# Substitutions in a nanobody against a four-helix bundle protein

The surface this nanobody covers is mostly helical, with a short loop at one edge. It offers small and aliphatic side chains such as cysteine, alanine and leucine, interspersed with polar and charged ones, many of them acidic. It belongs to a four-helix bundle protein from a Deltaproteobacteria bacterium. All structures and binding outcomes here are computed predictions, not measurements.

Target sequence: MPGPNHLQAPSSRLVALRLAQDAAVRLLRALPRSVRGCGDLGDQARRAAVAVALNLAEGHAARGGNRLQHWRVAHGSCQEVKCALSLLEAVGALPEDAAQELLEAFDRVGRVTWGLLRRPGR

Starting nanobody sequence: QVQLQESGGGLVQAGGSLRLSCAASGTTFGINFKGWYRQAPGKEREFVATILTSGKTFYADSVKGRFTISRDNAKNTVYLQMNSLKPEDTAVYYCAVIKYRGRNIYYWGQGTQVTVSS

Modelled complex:
């Protein structure tokens, strides 16, 4: 059995990436296939959710200014996802409980990503 | 507490233009999304347009290319420029603000009537 030194807390960068991947998969599975009256809203939400995960992955592997650029894109994409989820809820295309669960997930990703941006040299 | 005041509605012929304004007052801290919805008599309220803090915009399919949402952050005001108006655009237009505080909290204005005659 592993001892205490075998287990280490994941870095904030790894936590953000894992949260984003999970949130994106949950969103891709939960979104309706079509949205009456705003057909590209779902597609924009899907693209933004994937962009969060991809840019956190790129920033995880990168350093310096390139890392920060990817993290800024990931953070902005979180806000876009949260907007799209709110719109989907408001038009009745996504049930309130599903929307709340996804909003909480992307809000958490956004907060952790913001923390990375505030302290990038770590 | 957010207070929202719409203005700019009225009667216009098909093909015409109107510009709606929404002034927000009170506490705007934590507001994530600002936008426009509309409701025709006997119909459900529907989404029209929204603008994010980043400036990114979203539009309903029925208004794309005809309506433009914009903002003036200094005046805490959101605008909806409506061009090429059609009779089906006739509705009460509502300014809305969505704050996320663990859940969505919706604030609505009183609405402004837009009537498009054929």
């Amino acid at each position: 059995m592993p001892g205490p030194n075998h287990l280490q807390a994941p870095s904030s960068r790894l936590v953000a990436l894992r949260l984003a991947q999970d949130a994106a998969v949950r969103l891709l599975r939960a979104l309706p296939r079509s949205v009456r009256g705003c057909g590209d809203l779902g597609d924009q939400a899907r693209r933004a959710a994937v962009a969060v995960a991809l840019n956190l992955a790129e920033g995880h592997a990168a350093r310096g200014g390139n890392r920060l650029q990817h993290w800024r894109v990931a953070h902005g994409s979180c806000q876009e996802v949260k907007c799209a989820l709110s719109l989907l809820e408001a038009v009745g295309a996504l049930p309130e409980d599903a929307a709340q669960e996804l909003l909480e997930a992307f809000d958490r990703v956004g907060r952790v990503t913001w923390g990375l941006l505030r302290r990038p040299g770590r | 507490q957010v207070q929202l005041q719409e203005s700019g509605g009225g009667l216009v012929q098909a093909g015409g233009s109107l510009r709606l304004s929404c002034a927000a007052s009170g506490t705007t801290f934590g507001i994530n999304f600002k936008g426009w919805y509309r409701q025709a008599p006997g119909k459900e309220r529907e989404f029209v347009a929204t603008i994010l803090t980043s400036g990114k915009t979203f539009y309903a399919d029925s208004v794309k290319g005809r309506f433009t949402i914009s903002r003036d952050n200094a005046k805490n005001t959101v605008y909806l420029q409506m061009n090429s108006l059609k009779p089906e655009d006739t509705a009460v237009y509502y300014c809305a603000v969505i704050k996320y505080r663990g859940r969505n909290i919706y604030y609505w204005g009183q609405g402004t009537q837009v009537t498009v005659s054929s």

Residues are numbered sequentially along each chain, not by an antibody scheme. Of the binder's three variable loops, CDR1 initially sets Phe33 on target Cys83. CDR2 lays Leu52 against target Glu80 and Cys83 and Phe58 against target Gln44, while CDR3 rests Tyr100 on target Leu103 and Asp107. The binder's framework holds the edge loop, around target Cys38. Each step modifies the running best and is compared with it.

Step 1. Changing phenylalanine 33 to tryptophan and tyrosine 100 to phenylalanine strengthens predicted binding. The larger ring at 33 keeps target Cys83 and reaches Lys82 and Ser86, while Phe100, lacking the hydroxyl, keeps target Leu103 and Asp107 and adds Lys82. Some contacts lapse, including that of binder Ile98 with target Ser86. Neither substitution can be credited alone, and both are carried forward.

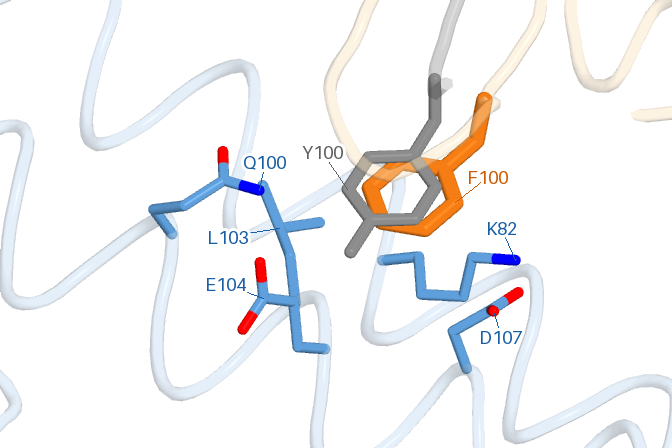
Tyrosine 100 to phenylalanine is shown near target Lys82, Leu103 and Asp107, with the old side chain gray, the new one orange and target residues blue. Each close-up shows one of several predicted models, with close polar atoms joined by dashes; the discussion ignores those that don't recur across predictions.

Step 2. The variant with phenylalanine 100 to isoleucine and asparagine 104 to serine is predicted to bind more weakly than the running best, and is dropped. Ser104 preserves the hydrogen bond to target Ser86. Ile100 still meets target Lys82 and Leu103 but misses Asp107, which suggests that the reach of a ring matters here.

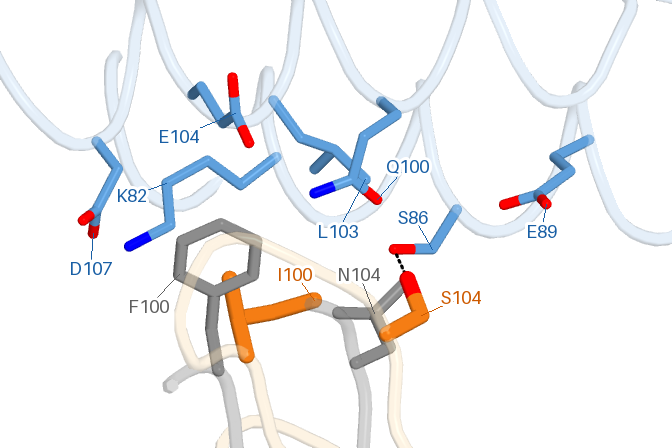
Phenylalanine 100 to isoleucine and asparagine 104 to serine are shown near target Lys82, Ser86, Leu103 and Asp107.

Step 3. Checked in silico, leucine 52 to glutamate with arginine 103 to isoleucine looks like a large downgrade and is not kept. The variant cannot be placed reliably on the target. Binder Arg103 only grazes the surface, whereas Leu52 lies against target Gln79, Glu80 and Cys83, where a glutamate would plausibly lose nonpolar contact and repel Glu80.

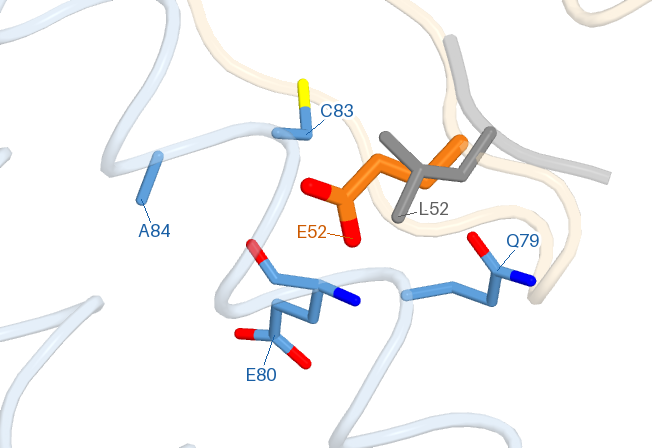
Leucine 52 to glutamate is overlaid on the earlier pose, near target Gln79, Glu80 and Cys83.

Step 4. With phenylalanine 58 to tyrosine and asparagine 104 to leucine, predicted binding is greatly diminished, and the running best stands. No dependable complex emerges. In the running best, Phe58 nestles among target Leu41, Gln44, Glu80, Cys83, Ala84 and Leu87, a site that may not accommodate a hydroxyl. Leucine at 104 also cannot supply the side-chain hydrogen bond to target Ser86.

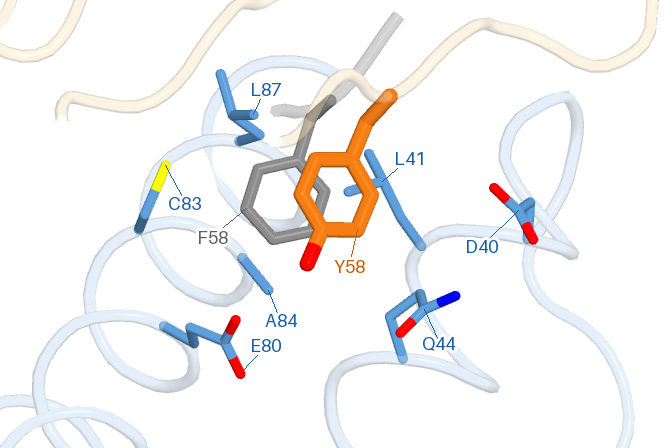
Phenylalanine 58 to tyrosine is shown among target Leu41, Gln44, Ala84 and Leu87.

Step 5. With tryptophan 33 to phenylalanine and lysine 34 to methionine, the modelled interaction gains greatly in strength, and this variant becomes the running best. The restored Phe33 touches target Lys82 and Cys83 but gives up Ser86. Neither residue at binder position 34 makes steady contact, so the contacts do not explain the gain. Methionine may help indirectly by settling the nanobody's own structure.

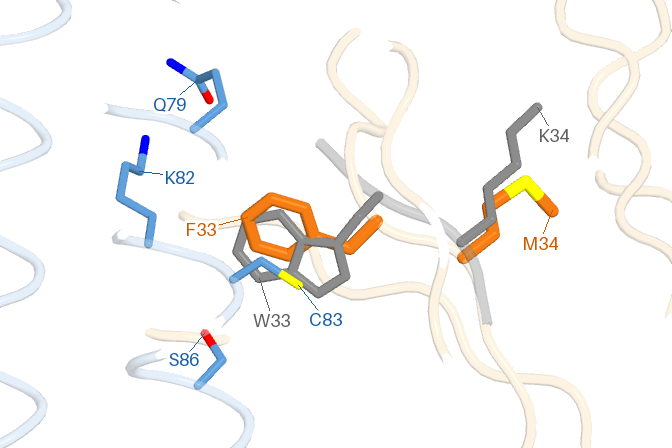
Tryptophan 33 to phenylalanine and lysine 34 to methionine are shown with target Lys82, Cys83 and Ser86.

Step 6. Changing threonine 50 to alanine and phenylalanine 58 to glycine sharply weakens predicted binding, and both are discarded. The binder's placement becomes uncertain. Glycine removes the entire ring from the site around target Leu41 and Leu87, and alanine trims a side chain that touches target Cys83, probably leaving gaps beneath CDR2.

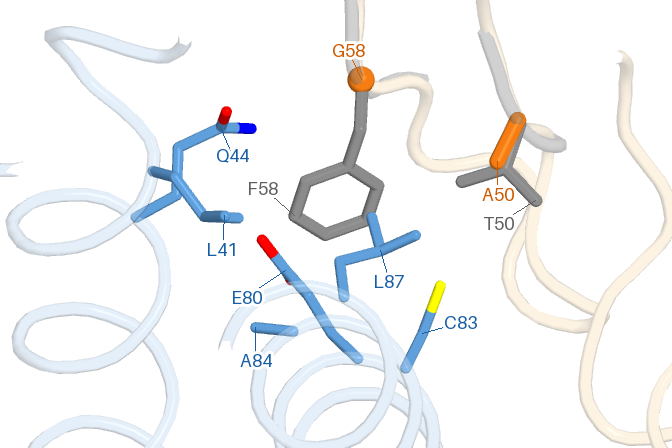
Phenylalanine 58 to glycine and threonine 50 to alanine are overlaid on the earlier pose, near target Leu41, Cys83 and Leu87.

Step 7. The variant with phenylalanine 58 to threonine and phenylalanine 100 to lysine is a far weaker binder in prediction, and is set aside. It has no well-defined position on the target. Phe58 in CDR2 and Phe100, which spans target Lys82, Leu103, Glu104 and Asp107, both offer broad flat faces that a short polar or flexible charged side chain probably cannot replace.

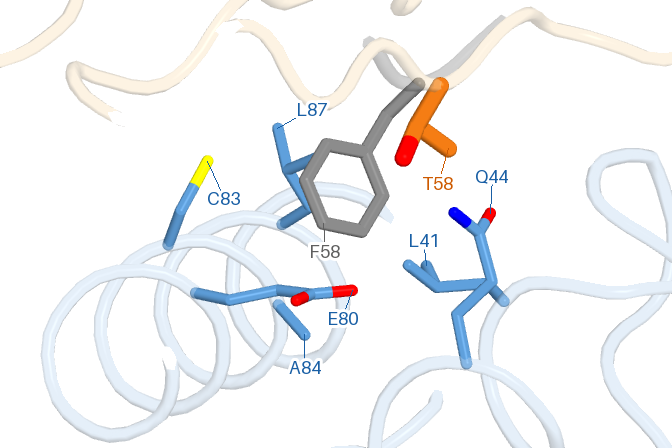
Phenylalanine 58 to threonine is overlaid on the earlier pose, near target Leu41, Gln44 and Leu87.

Step 8. In silico, phenylalanine 33 to leucine with phenylalanine 58 to arginine looks like a severe downgrade and is not kept. The modelled complex is too uncertain to read. Arginine would bring charge against target Leu41, Ala84 and Leu87, and leucine may cover target Lys82 and Cys83 less well than Phe33 does.

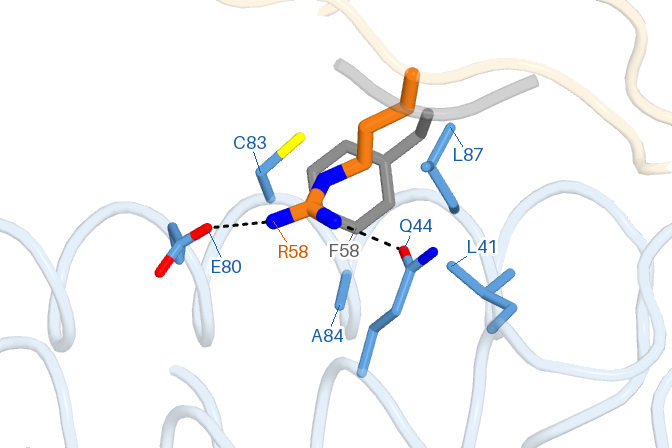
Phenylalanine 58 to arginine is shown among target Leu41, Glu80, Ala84 and Leu87.

Step 9. With phenylalanine 33 to tyrosine and phenylalanine 100 to valine, expected binding is much diminished, so the running best stays. Tyr33 keeps the ring's contacts and adds hydrogen bonds to the backbone of target Gln79 and Cys83, but binder Asn32 loses its bond to Gln79. Val100 falls short of target Glu104 and Asp107. New hydrogen bonds, then, need not make a better design.

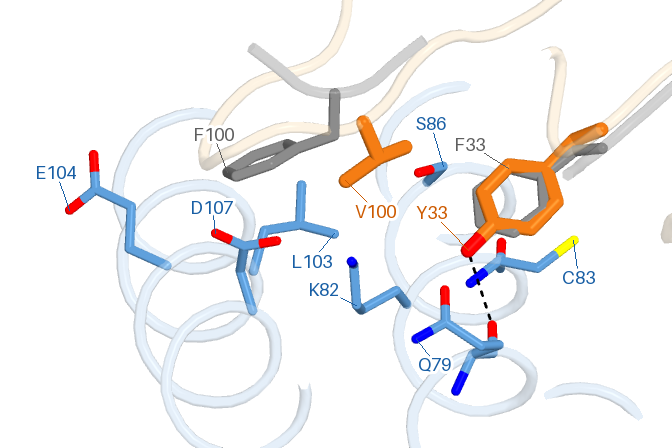
Phenylalanine 33 to tyrosine and phenylalanine 100 to valine are shown near target Gln79, Cys83, Leu103 and Asp107.

Step 10. With leucine 52 to arginine and glycine 102 to tyrosine, the computed interaction loses much of its strength, and the pair is dropped. No trustworthy arrangement is found. Arginine may be too long for the place Leu52 occupies, despite the opposite charge of target Glu80. Tyrosine could also disturb the backbone hydrogen bond from binder Gly102 to target Gln100.

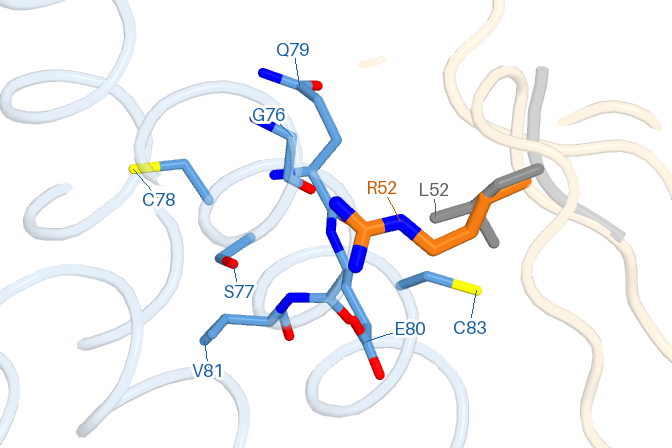
Leucine 52 to arginine is overlaid on the earlier pose, near target Gln79, Glu80 and Cys83.

Step 11. Changing phenylalanine 33 to tyrosine and leucine 52 to arginine greatly weakens predicted binding, and neither is kept. Both original residues lean on target Cys83, and the variant finds no reliable placement. Since Tyr33 allows a defined complex in step 9, suspicion falls more on Arg52, though it is not tested alone.

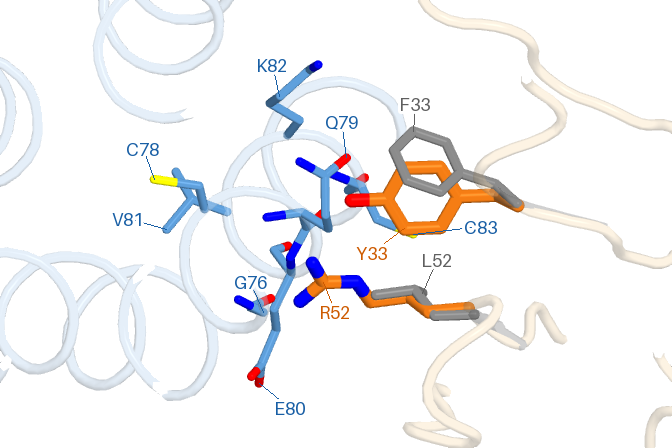
Phenylalanine 33 to tyrosine and leucine 52 to arginine are overlaid on the earlier pose, near target Gln79, Glu80, Lys82 and Cys83.

Step 12. The variant with threonine 50 to valine and phenylalanine 58 to methionine is predicted to bind far more weakly, and is discarded. Val50 keeps target Cys83 and adds Leu87, but of the ring's former partners Met58 retains only target Gln44. Being nonpolar is apparently not enough at 58, where shape seems to count too.

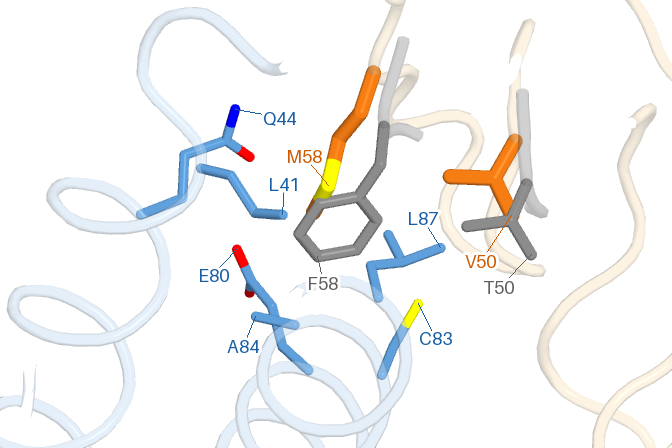
Phenylalanine 58 to methionine and threonine 50 to valine are shown near target Gln44, Cys83 and Leu87.

Step 13. Checked in silico, leucine 52 to phenylalanine with tyrosine 106 to tryptophan looks like a large downgrade, leaving the running best unchanged. Trp106 rests on target Ala90, which tyrosine only brushes. However, Phe52 loses target Gln79, binder Phe33 loses target Lys82, and binder Phe58 loses target Glu80 and Ala84, as though the bulkier residue at 52 displaces its neighbours.

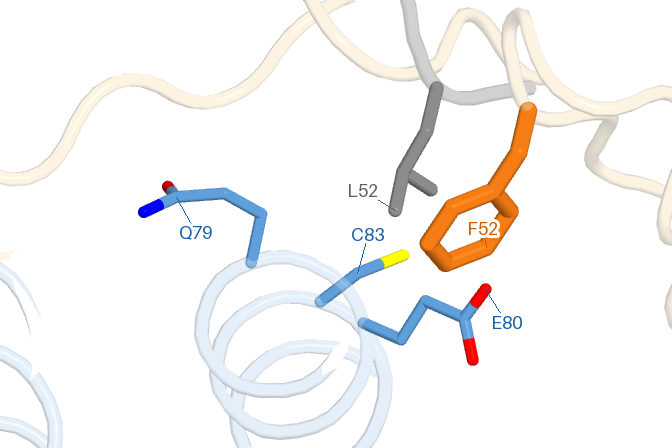
Leucine 52 to phenylalanine is shown beside target Gln79, Glu80 and Cys83.

Step 14. With phenylalanine 33 to lysine and tyrosine 106 to proline, predicted binding is severely diminished, and the variant is dropped. Its position on the target is unresolved. Lysine would put a positive charge where the ring meets target Lys82, and proline may distort the CDR3 backbone.

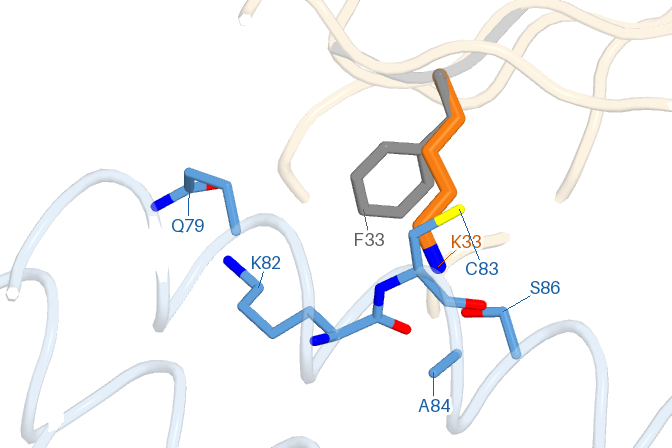
Phenylalanine 33 to lysine is overlaid on the earlier pose, near target Lys82, Cys83 and Ser86.

Step 15. With leucine 52 to glycine and tyrosine 59 to phenylalanine, the modelled interaction loses a great deal of strength, so neither is retained. Either ring at 59 only skims target Cys38. The likelier cause is Gly52, which gives up leucine's hold on target Gln79, Glu80 and Cys83. The hydrogen bond from binder Asn32 to Gln79 also disappears.

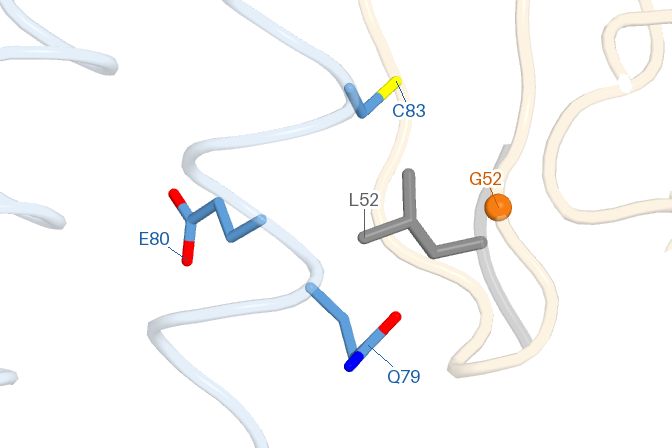
Leucine 52 to glycine is shown beside target Gln79, Glu80 and Cys83.

Step 16. Changing lysine 56 to arginine and asparagine 104 to threonine sharply weakens predicted binding, and the pair is set aside. Arg56 stays against target Glu80, forming a salt bridge with it and a hydrogen bond to Gln44. Yet Thr104 loses the bond to target Ser86, binder Gly102 releases target Gln100, and binder Phe100 leaves target Glu104 and Asp107. This loosening of CDR3 appears to outweigh the new contacts.

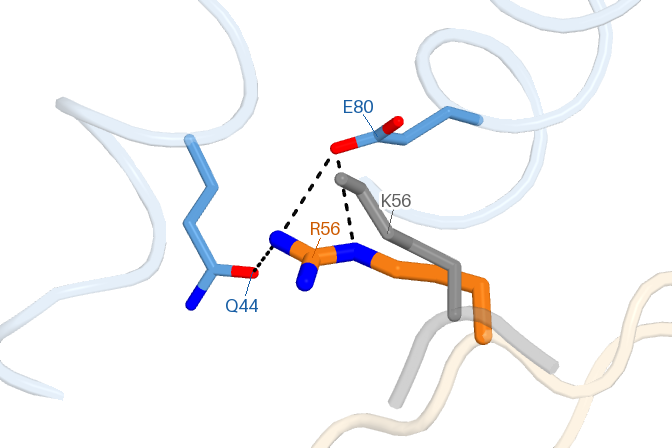
Lysine 56 to arginine is shown beside target Gln44 and Glu80.

Step 17. The variant with isoleucine 31 to leucine and tyrosine 106 to tryptophan is predicted to bind more strongly than the running best, and replaces it. Neither residue at 31 steadily touches the target. Trp106 turns a glancing contact with target Ala90 into real packing, and binder Phe33 gains target Gln79. Credit cannot be divided, but the result suggests that the loss in step 13 owes more to Phe52 than to Trp106.

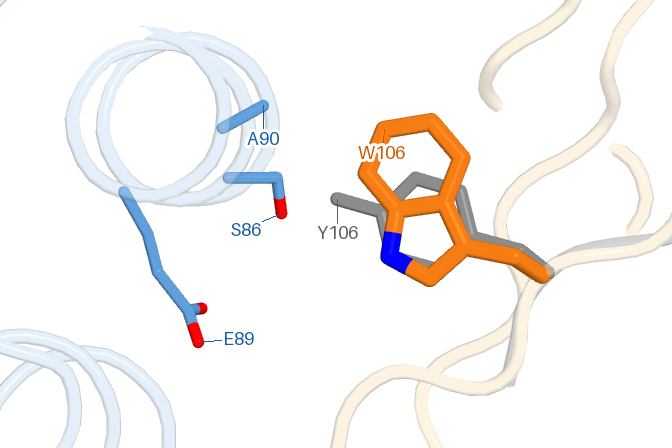
Tyrosine 106 to tryptophan is shown near target Ser86, Glu89 and Ala90.

The design from step 17 is the best overall. It differs from the start by isoleucine 31 to leucine, lysine 34 to methionine, tyrosine 100 to phenylalanine and tyrosine 106 to tryptophan. Its interface is modelled with confidence, and it is predicted to bind far better than the starting nanobody.

Final sequence: QVQLQESGGGLVQAGGSLRLSCAASGTTFGLNFMGWYRQAPGKEREFVATILTSGKTFYADSVKGRFTISRDNAKNTVYLQMNSLKPEDTAVYYCAVIKFRGRNIWYWGQGTQVTVSS

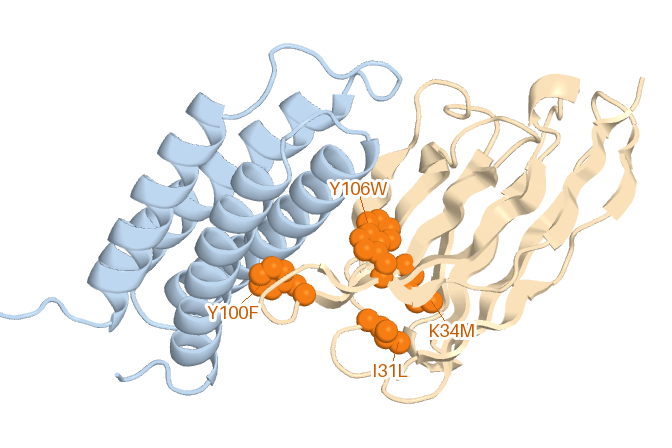
The final complex is shown with the target pale blue, the binder pale orange and the side chains that differ from the start as orange spheres.

Against this target, the predictions favor a closely fitted nonpolar cluster around Cys83, made of binder Phe33, Leu52 and Phe58. Every variant that replaces Leu52 or Phe58 fares far worse, although each carries a second substitution. In CDR3 they favor a phenyl ring at 100 reaching from target Lys82 to Asp107, glycine at 102, and asparagine at 104 bonded to target Ser86. Tryptophan at 106 appears to suit target Ala90, while binder Leu31 and Met34 may help indirectly.

The favored design also keeps polar contacts around this core: binder Asn32 with target Gln79, binder Asp61 with the backbone of the target's loop, and salt bridges from binder Lys56 and Lys64 to target Glu80 and Asp40, respectively. Despite the target's many charges, the predictions argue against charged side chains at binder positions 33, 52, 58 and 100. They also disfavor shrinking or enlarging Leu52, removing the ring at 58 or 100, and adding a hydroxyl at 33 or 58.